Residue Chemistry in a Minibinder Against a Coiled Coil Domain-Containing Protein

The target is a coiled coil domain-containing protein from a Verrucomicrobiales bacterium.

Target sequence: MEKDKAVAQLHKKIDKASRKIDELRLQTHLAKADAKTAFDKRVKTLEEQRNKLRNDIHHFQRNTSDAWEDLAEGCNSSWKELRTSLRNALNEYRSE
Starting minibinder sequence: GSRYKAYLYDEKKERFLPAGEIDVDKGKATFKHPSISLKQLIEFIRIAEKAPVGSSLEIGNFSVLRDTEELIIINPKSKPKDAVGLIRQD

Every structure and every outcome described here is a computational prediction; none of it has been measured in an assay.

The first design carries the mutation aspartate 67 to serine. Asp67 sits in a binder loop, where it hydrogen-bonds to the target's His29 and rests against it. Carrying this mutation, the binder is predicted to attach to the target more firmly, and serine 67 is kept in the running best. Ser67 itself makes only slight contact with the target's Arg25. The binder settles differently, though: its Phe16 now reaches His29, and its Thr68 hydrogen-bonds to and packs against the target's Asp22. In exchange, Glu69 leaves Asp22, and Glu70 loses its salt bridge to Arg25 and its hydrogen bond to His29. Possibly the smaller, uncharged serine lets the loop adopt this arrangement.

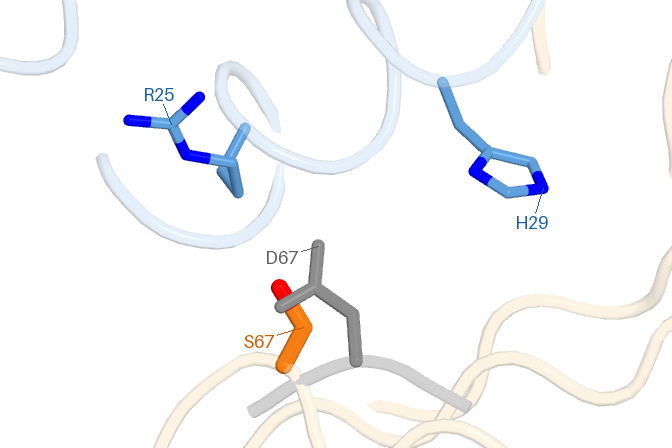
Close-up of aspartate 67 to serine with the target's Arg25 and His29; the old side chain is gray, the new one orange and the target's residues blue. Each close-up shows one of several predicted models, with close polar atoms joined by dashes; the discussion ignores those that don't recur across predictions.

The next design carries threonine 68 to serine. Thr68 is the loop residue that hydrogen-bonds to the target's Asp22 and packs against it. In comparison to the running best, the binder carrying this mutation shows a large predicted loss of affinity for the target, so Thr68 stays. Ser68 hydrogen-bonds to the target's Arg25 instead of Asp22. As the binder shifts, Glu70 regains its salt bridge to Arg25 and its hydrogen bond to His29, but Phe16 loses His29, and Leu71 loses both Asp22 and Arg25. Serine keeps the hydroxyl but lacks threonine's methyl group, which may leave too little to pack here.

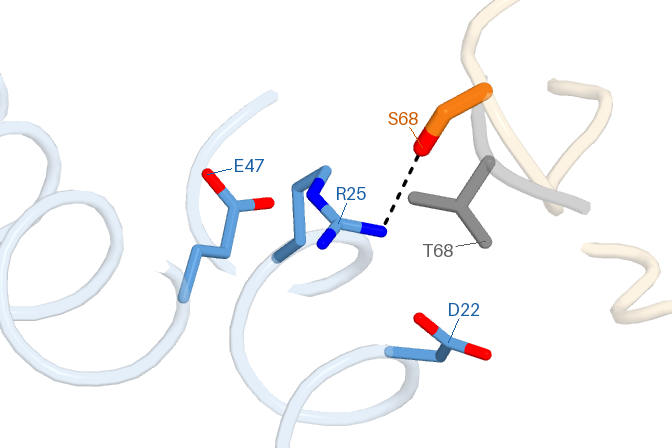
Close-up of threonine 68 to serine with the target's Asp22, Arg25 and Glu47.

Glycine 85 to isoleucine is the mutation in the following design. Gly85 lies on the last strand of the binder and makes only slight contact with the target's Leu26. In our computational screen, this mutation is predicted to weaken binding greatly, and Gly85 is retained. The variant's complex is not modelled with confidence, so its contacts cannot be read. One plausible reason is size: isoleucine puts a bulky side chain where glycine has none.

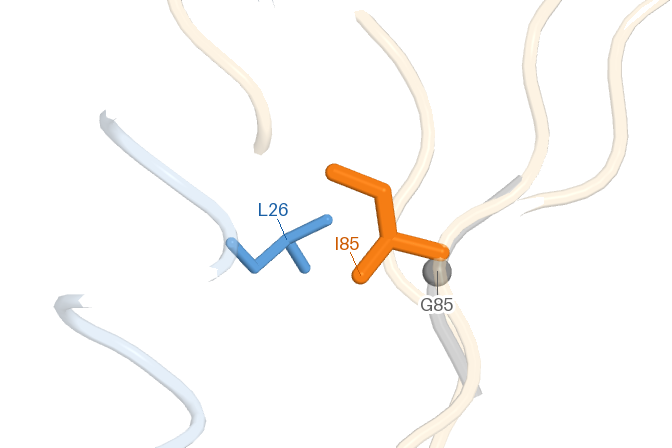
Close-up of glycine 85 to isoleucine, laid onto the earlier design's pose, with the target's Leu26.

Another design carries tyrosine 9 to glutamine. Tyr9, on the binder's first strand, lays its side chain against the target's Leu30. Carrying this mutation, the binder is predicted to attach to the target far less firmly, and the running best keeps its tyrosine. Gln9 still touches Leu30, yet the binder moves. Lost are the salt bridge between its Glu14 and the target's Lys32, the packing of Phe16 on His29, and the hydrogen bond from Thr68 to Asp22. A polar amide is probably a poorer partner for a leucine than an aromatic ring.

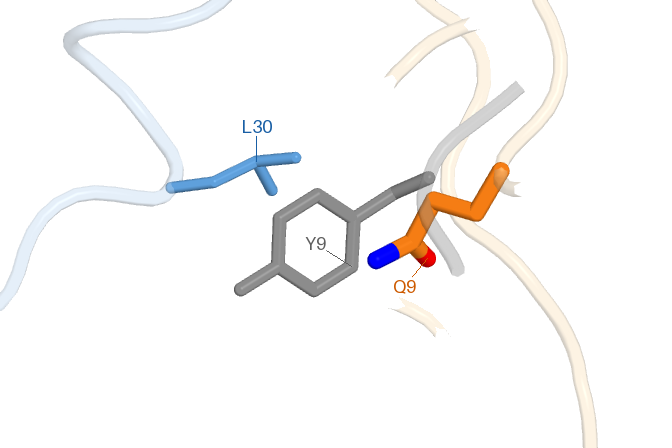
Close-up of tyrosine 9 to glutamine with the target's Leu30.

Glutamine 89 to glutamate comes next. Gln89 is in a loop close to the end of the binder, lightly touching the target's Arg19. In comparison to the running best, the binder carrying this mutation shows a large predicted loss of affinity for the target, and Gln89 remains. Glu89 makes no lasting contact, although its charge should suit Arg19. Elsewhere, Glu70 regains its salt bridge to Arg25, while Glu69 moves against Asp22, a residue of the same charge. Phe16 loses His29, and Thr68 loses Asp22 altogether. These changes accompany the loss, but the chemistry at position 89 does not explain them.

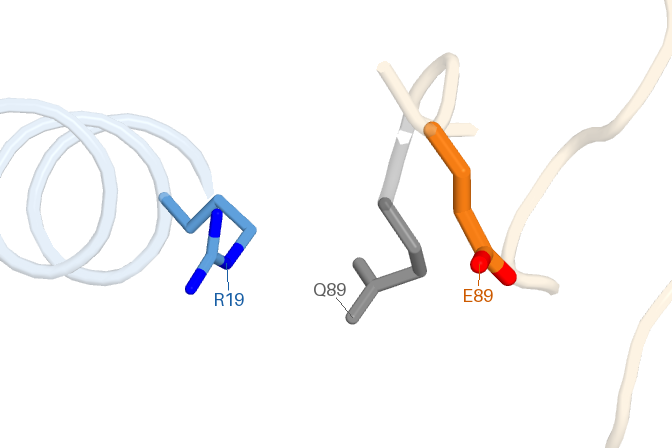
Close-up of glutamine 89 to glutamate with the target's Arg19.

In the next design the mutation is phenylalanine 16 to glutamine. Phe16, on the second strand, packs against the target's Leu26, His29 and Leu30, while its backbone hydrogen-bonds to Gln27. In our computational screen, this mutation is predicted to weaken binding greatly, so phenylalanine stays. No reliable arrangement of the complex emerges, and the new contacts are unknown. A likely reason is that a polar side chain cannot replace a large greasy ring between two leucines.

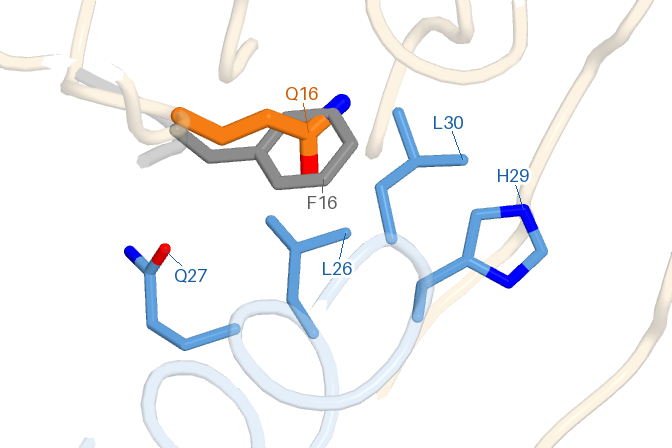
Close-up of phenylalanine 16 to glutamine, laid onto the earlier design's pose, with the target's Leu26, Gln27, His29 and Leu30.

Position 68 returns with threonine 68 to aspartate. In the running best, Thr68 hydrogen-bonds to the target's Asp22 and packs against it. Carrying this mutation, the binder is predicted to attach to the target far less firmly, and Thr68 is again retained. Asp68 loses Asp22 and ends up near the target's Glu47, which has the same charge. The shifted binder gains salt bridges from Lys5 to Glu23 and from Glu70 to Arg25, but Phe16 loses His29, and Leu71 loses Asp22 and Arg25. Repulsion between acidic groups is the probable difficulty.

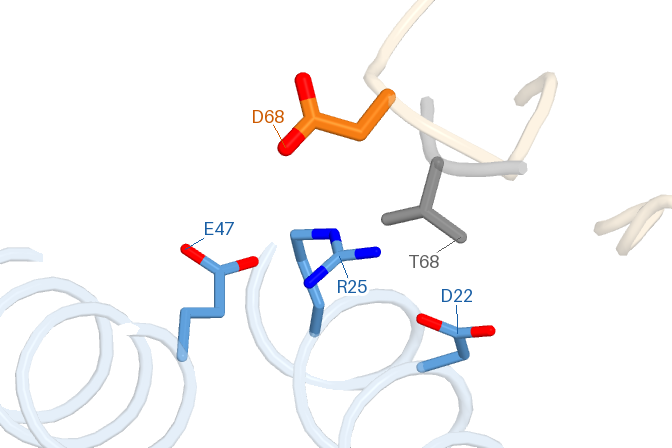
Close-up of threonine 68 to aspartate with the target's Asp22, Arg25 and Glu47.

The following design combines asparagine 75 to aspartate with lysine 81 to tyrosine. Asn75, on the sixth strand, hydrogen-bonds to the target's His29; Lys81, in a loop, makes slight contact with Leu30. In comparison to the running best, the binder carrying both mutations shows a large predicted loss of affinity for the target, and neither is kept. Asp75 and Tyr81 both lack lasting contact with the target. Glu69 packs against Asp22 and Glu70 bonds with Arg25, but Phe16 loses His29 and Thr68 loses Asp22. The pair does not reveal which mutation is responsible.

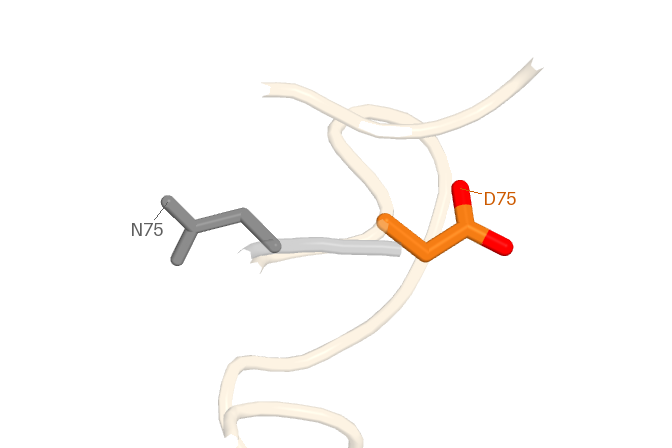
Close-up of asparagine 75 to aspartate, with the old binder laid onto the new pose and no target residue close enough to be drawn.

Tyrosine 7 to phenylalanine and glutamine 89 to isoleucine appear together in the next design. Tyr7, on the first strand, packs against the target's Glu23 and Leu26; Gln89 lightly touches Arg19. In our computational screen, the pair is predicted to weaken binding greatly, and the running best is unchanged. Phe7 keeps both of its neighbors, whereas Ile89 has no lasting contact. The Glu14 salt bridge to Lys32 disappears, as does the packing of Phe16 on His29 and of Thr68 on Asp22. With the aromatic contact at position 7 preserved, the contacts there do not account for the loss, and the pair alone cannot assign it.

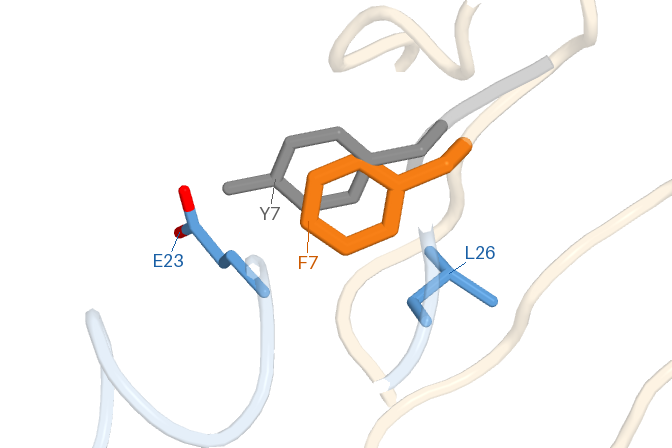
Close-up of tyrosine 7 to phenylalanine with the target's Glu23 and Leu26.

Phenylalanine 16 to leucine is tested next, at the residue that packs against the target's Leu26, His29 and Leu30. Carrying this mutation, the binder is predicted to attach to the target far less firmly, and Phe16 stays. Leu16 holds Leu26, Leu30 and the backbone hydrogen bond to Gln27, but not His29. Glu70 gains contact with Leu26 and a salt bridge to Arg25, while Glu14 loses Lys32 and Thr68 loses Asp22. Leucine is greasy but smaller and not aromatic, which may be why it falls short.

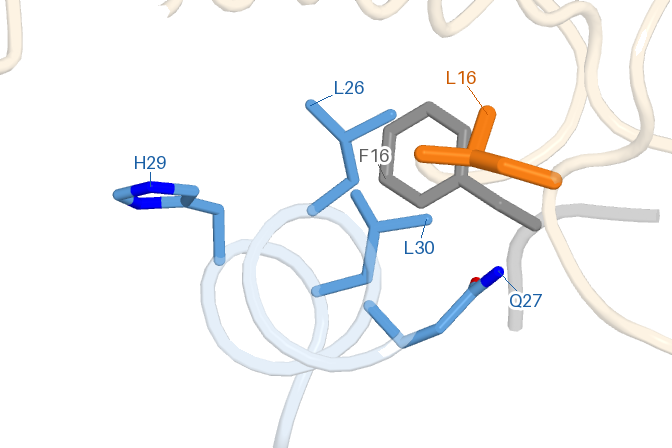
Close-up of phenylalanine 16 to leucine with the target's Leu26, Gln27, His29 and Leu30.

The next design carries tyrosine 7 to leucine, replacing the side chain that packs against the target's Glu23 and Leu26. In comparison to the running best, the binder carrying this mutation shows a large predicted loss of affinity for the target, so Tyr7 is retained. Leu7 keeps Leu26 but gives up Glu23. Lys5 forms a salt bridge to Glu23, Leu65 reaches His29 and Glu69 reaches Asp22, yet Phe16 loses His29 and Thr68 loses Asp22. Leucine, with neither ring nor hydroxyl, probably covers this patch less well.

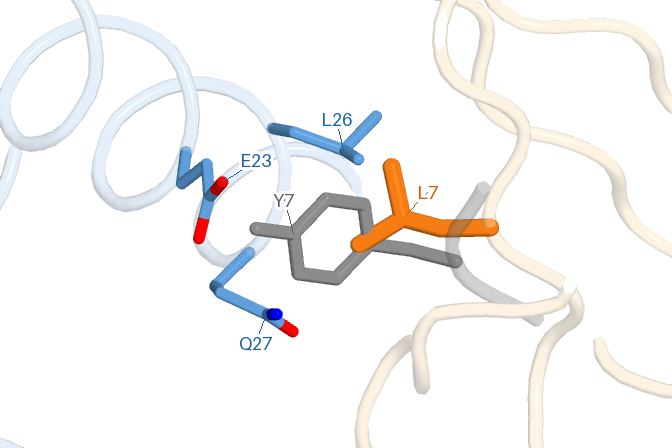
Close-up of tyrosine 7 to leucine with the target's Glu23, Leu26 and Gln27.

Leucine 71 to valine follows. Leu71, on the sixth strand, packs against the target's Asp22, Arg25 and Leu26. In our computational screen, this mutation is predicted to weaken binding, plainly though not drastically, and leucine stays. Val71 keeps only Asp22. Nearby, Thr68 exchanges its contacts with Asp22 for packing on Arg25. Valine's shorter side chain offers a simple explanation for the lost reach.

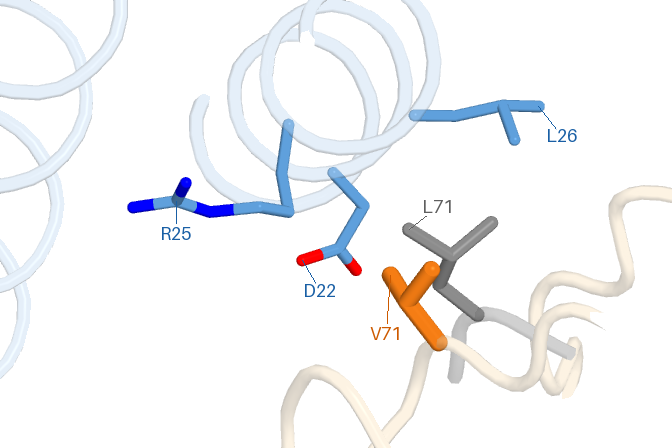
Close-up of leucine 71 to valine with the target's Asp22, Arg25 and Leu26.

Glutamine 89 to isoleucine now appears by itself, replacing the side chain that lightly touches the target's Arg19. Carrying this mutation, the binder is predicted to attach to the target far less firmly, and Gln89 remains. Ile89 has no lasting contact. Lys5 gains a salt bridge to Glu23 and Glu70 packs on Arg25, but the binder's Arg15 comes near the target's Arg94, a like charge. Also lost are the Glu14 salt bridge to Lys32, the Phe16 contact with His29 and the Thr68 hydrogen bond to Asp22. This mutation alone is therefore enough for a large predicted loss, though so slight an original contact does not explain why.

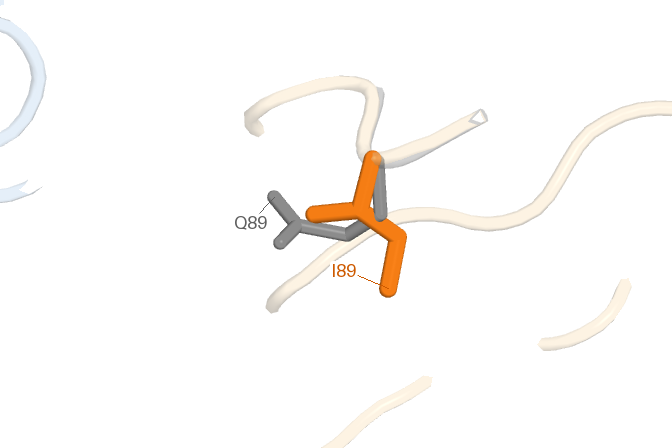
Close-up of glutamine 89 to isoleucine, with the old binder laid onto the new pose and no target residue close enough to be drawn.

Another design carries isoleucine 87 to leucine. Ile87, on the last strand, packs against the target's Asp22 and Glu23. In comparison to the running best, the binder carrying this mutation shows a plain predicted loss of affinity for the target, and isoleucine is kept. Leu87 holds Asp22 but trades Glu23 for Arg19. The two side chains are equally greasy and differ in where they branch, so shape may matter here, although one exchanged neighbor is thin evidence.

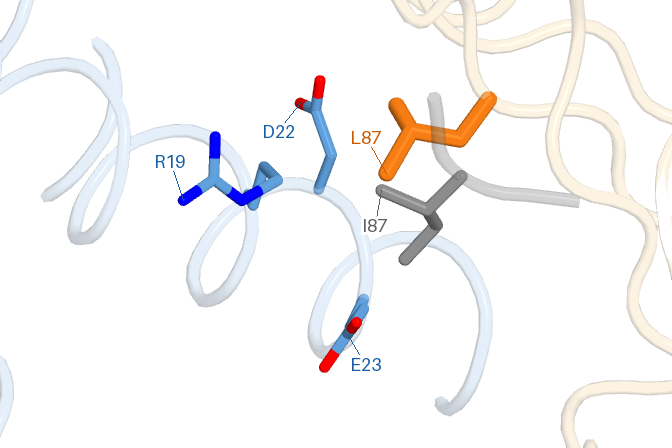
Close-up of isoleucine 87 to leucine with the target's Arg19, Asp22 and Glu23.

The next design pairs glutamate 70 to arginine with lysine 81 to tyrosine. In the running best, Glu70 lies near the target's Asp22, a like charge, and Lys81 makes slight contact with Leu30. In our computational screen, the pair is predicted to weaken binding greatly, and neither mutation is adopted. The complex is not modelled with confidence, leaving no contacts to interpret. An arginine ought to suit Asp22 better than a glutamate does, so simple charge matching does not explain the result, and the two mutations cannot be separated.

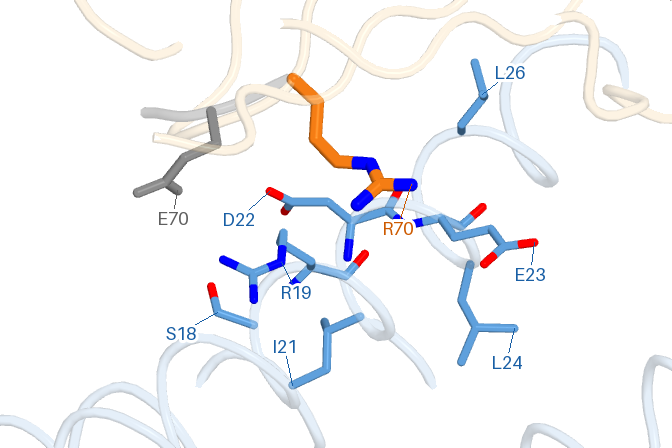
Close-up of glutamate 70 to arginine, laid onto the earlier design's pose, with the target's Ser18, Arg19, Ile21, Asp22, Glu23, Leu24 and Leu26.

Phenylalanine 16 to tryptophan is joined by serine 56 to isoleucine in the following design. Phe16 packs against the target's Leu26, His29 and Leu30; Ser56, on the fourth strand, has no lasting contact. Carrying both mutations, the binder is predicted to attach to the target less firmly, a plain loss, and the running best stands. Trp16 gains side-chain hydrogen bonds to the backbone of Leu26 and His29 and keeps its own backbone bond to Gln27, but it no longer packs on His29. Asn75 loses its hydrogen bond to His29, and Ile56 touches nothing. The bulkier tryptophan may disturb the surroundings of His29, but a contribution from Ile56 cannot be excluded.

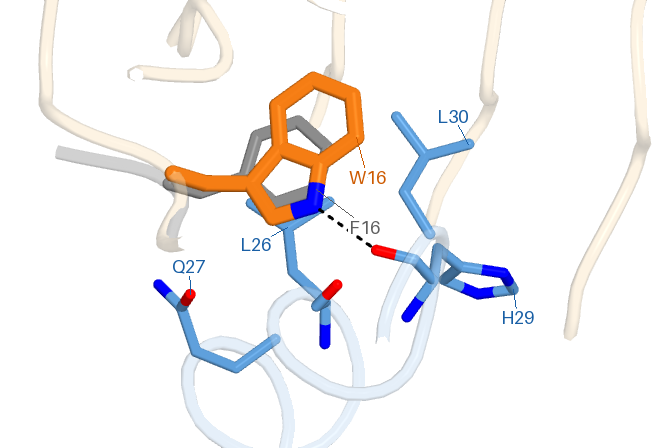
Close-up of phenylalanine 16 to tryptophan with the target's Leu26, Gln27, His29 and Leu30.

Glutamate 70 to arginine and asparagine 75 to aspartate are combined in the next design. Glu70 lies near the target's like-charged Asp22, and Asn75 hydrogen-bonds to His29. In comparison to the running best, the binder carrying both mutations shows a plain predicted gain in affinity for the target, and both are carried forward. Arg70 forms a salt bridge to the target's Asp15, despite having Arg19, Arg50 and Arg54 nearby. Asp75 keeps the hydrogen bond to His29 and now packs against it as well. Replacing a like-charge encounter with a salt bridge is a reasonable explanation, but no design separates the two contributions.

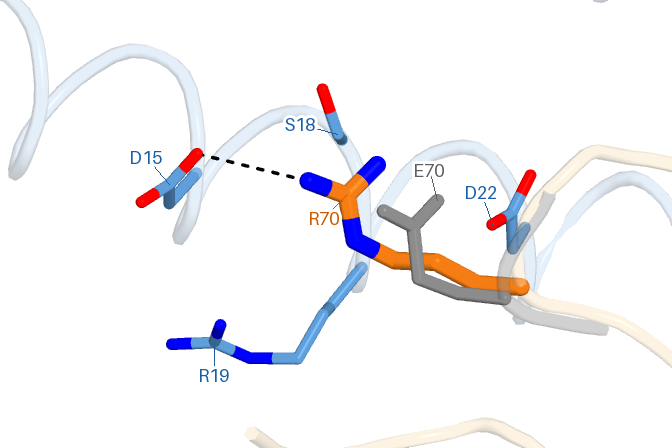
Close-up of glutamate 70 to arginine with the target's Asp15, Ser18, Arg19 and Asp22.

This is the best design overall. It differs from the starting binder by serine 67, arginine 70 and aspartate 75, and its predicted binding is far stronger than the starting design's.

Final minibinder sequence: GSRYKAYLYDEKKERFLPAGEIDVDKGKATFKHPSISLKQLIEFIRIAEKAPVGSSLEIGNFSVLRSTERLIIIDPKSKPKDAVGLIRQD

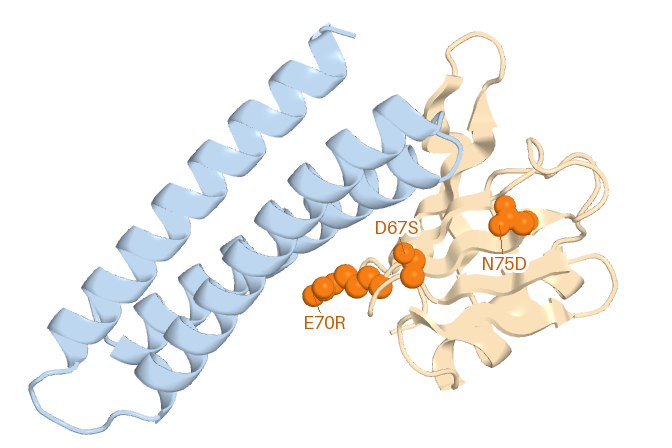
The whole final complex, with the target pale blue, the binder pale orange and the side chains that differ from the start shown as orange spheres.

What this target wants from a binder, as far as the predictions show, is a greasy, largely aromatic center with well-placed polar groups beside it. They favor phenylalanine at position 16, against the target's Leu26, His29 and Leu30: glutamine and leucine both fare much worse, and tryptophan also loses ground, though only alongside a second mutation. Tyrosine is favored over leucine at position 7 and over glutamine at position 9; phenylalanine at 7 remains unresolved. Leucine at 71 and isoleucine at 87 are preferred to their close relatives, so similar greasiness is not enough.

Beside the target's Asp22, the predictions favor threonine at 68, with both its hydroxyl and its methyl group, and disfavor an acid there. Serine at 67 is preferred to aspartate. Arginine at 70 and aspartate at 75 are favored as a pair, facing Asp15 and His29 respectively. Each does poorly when combined with tyrosine 81, which makes that tyrosine suspect but does not convict it. Finally, the predictions advise against isoleucine in place of Gly85, and against glutamate or isoleucine in place of Gln89, even though both original residues touch the target only lightly.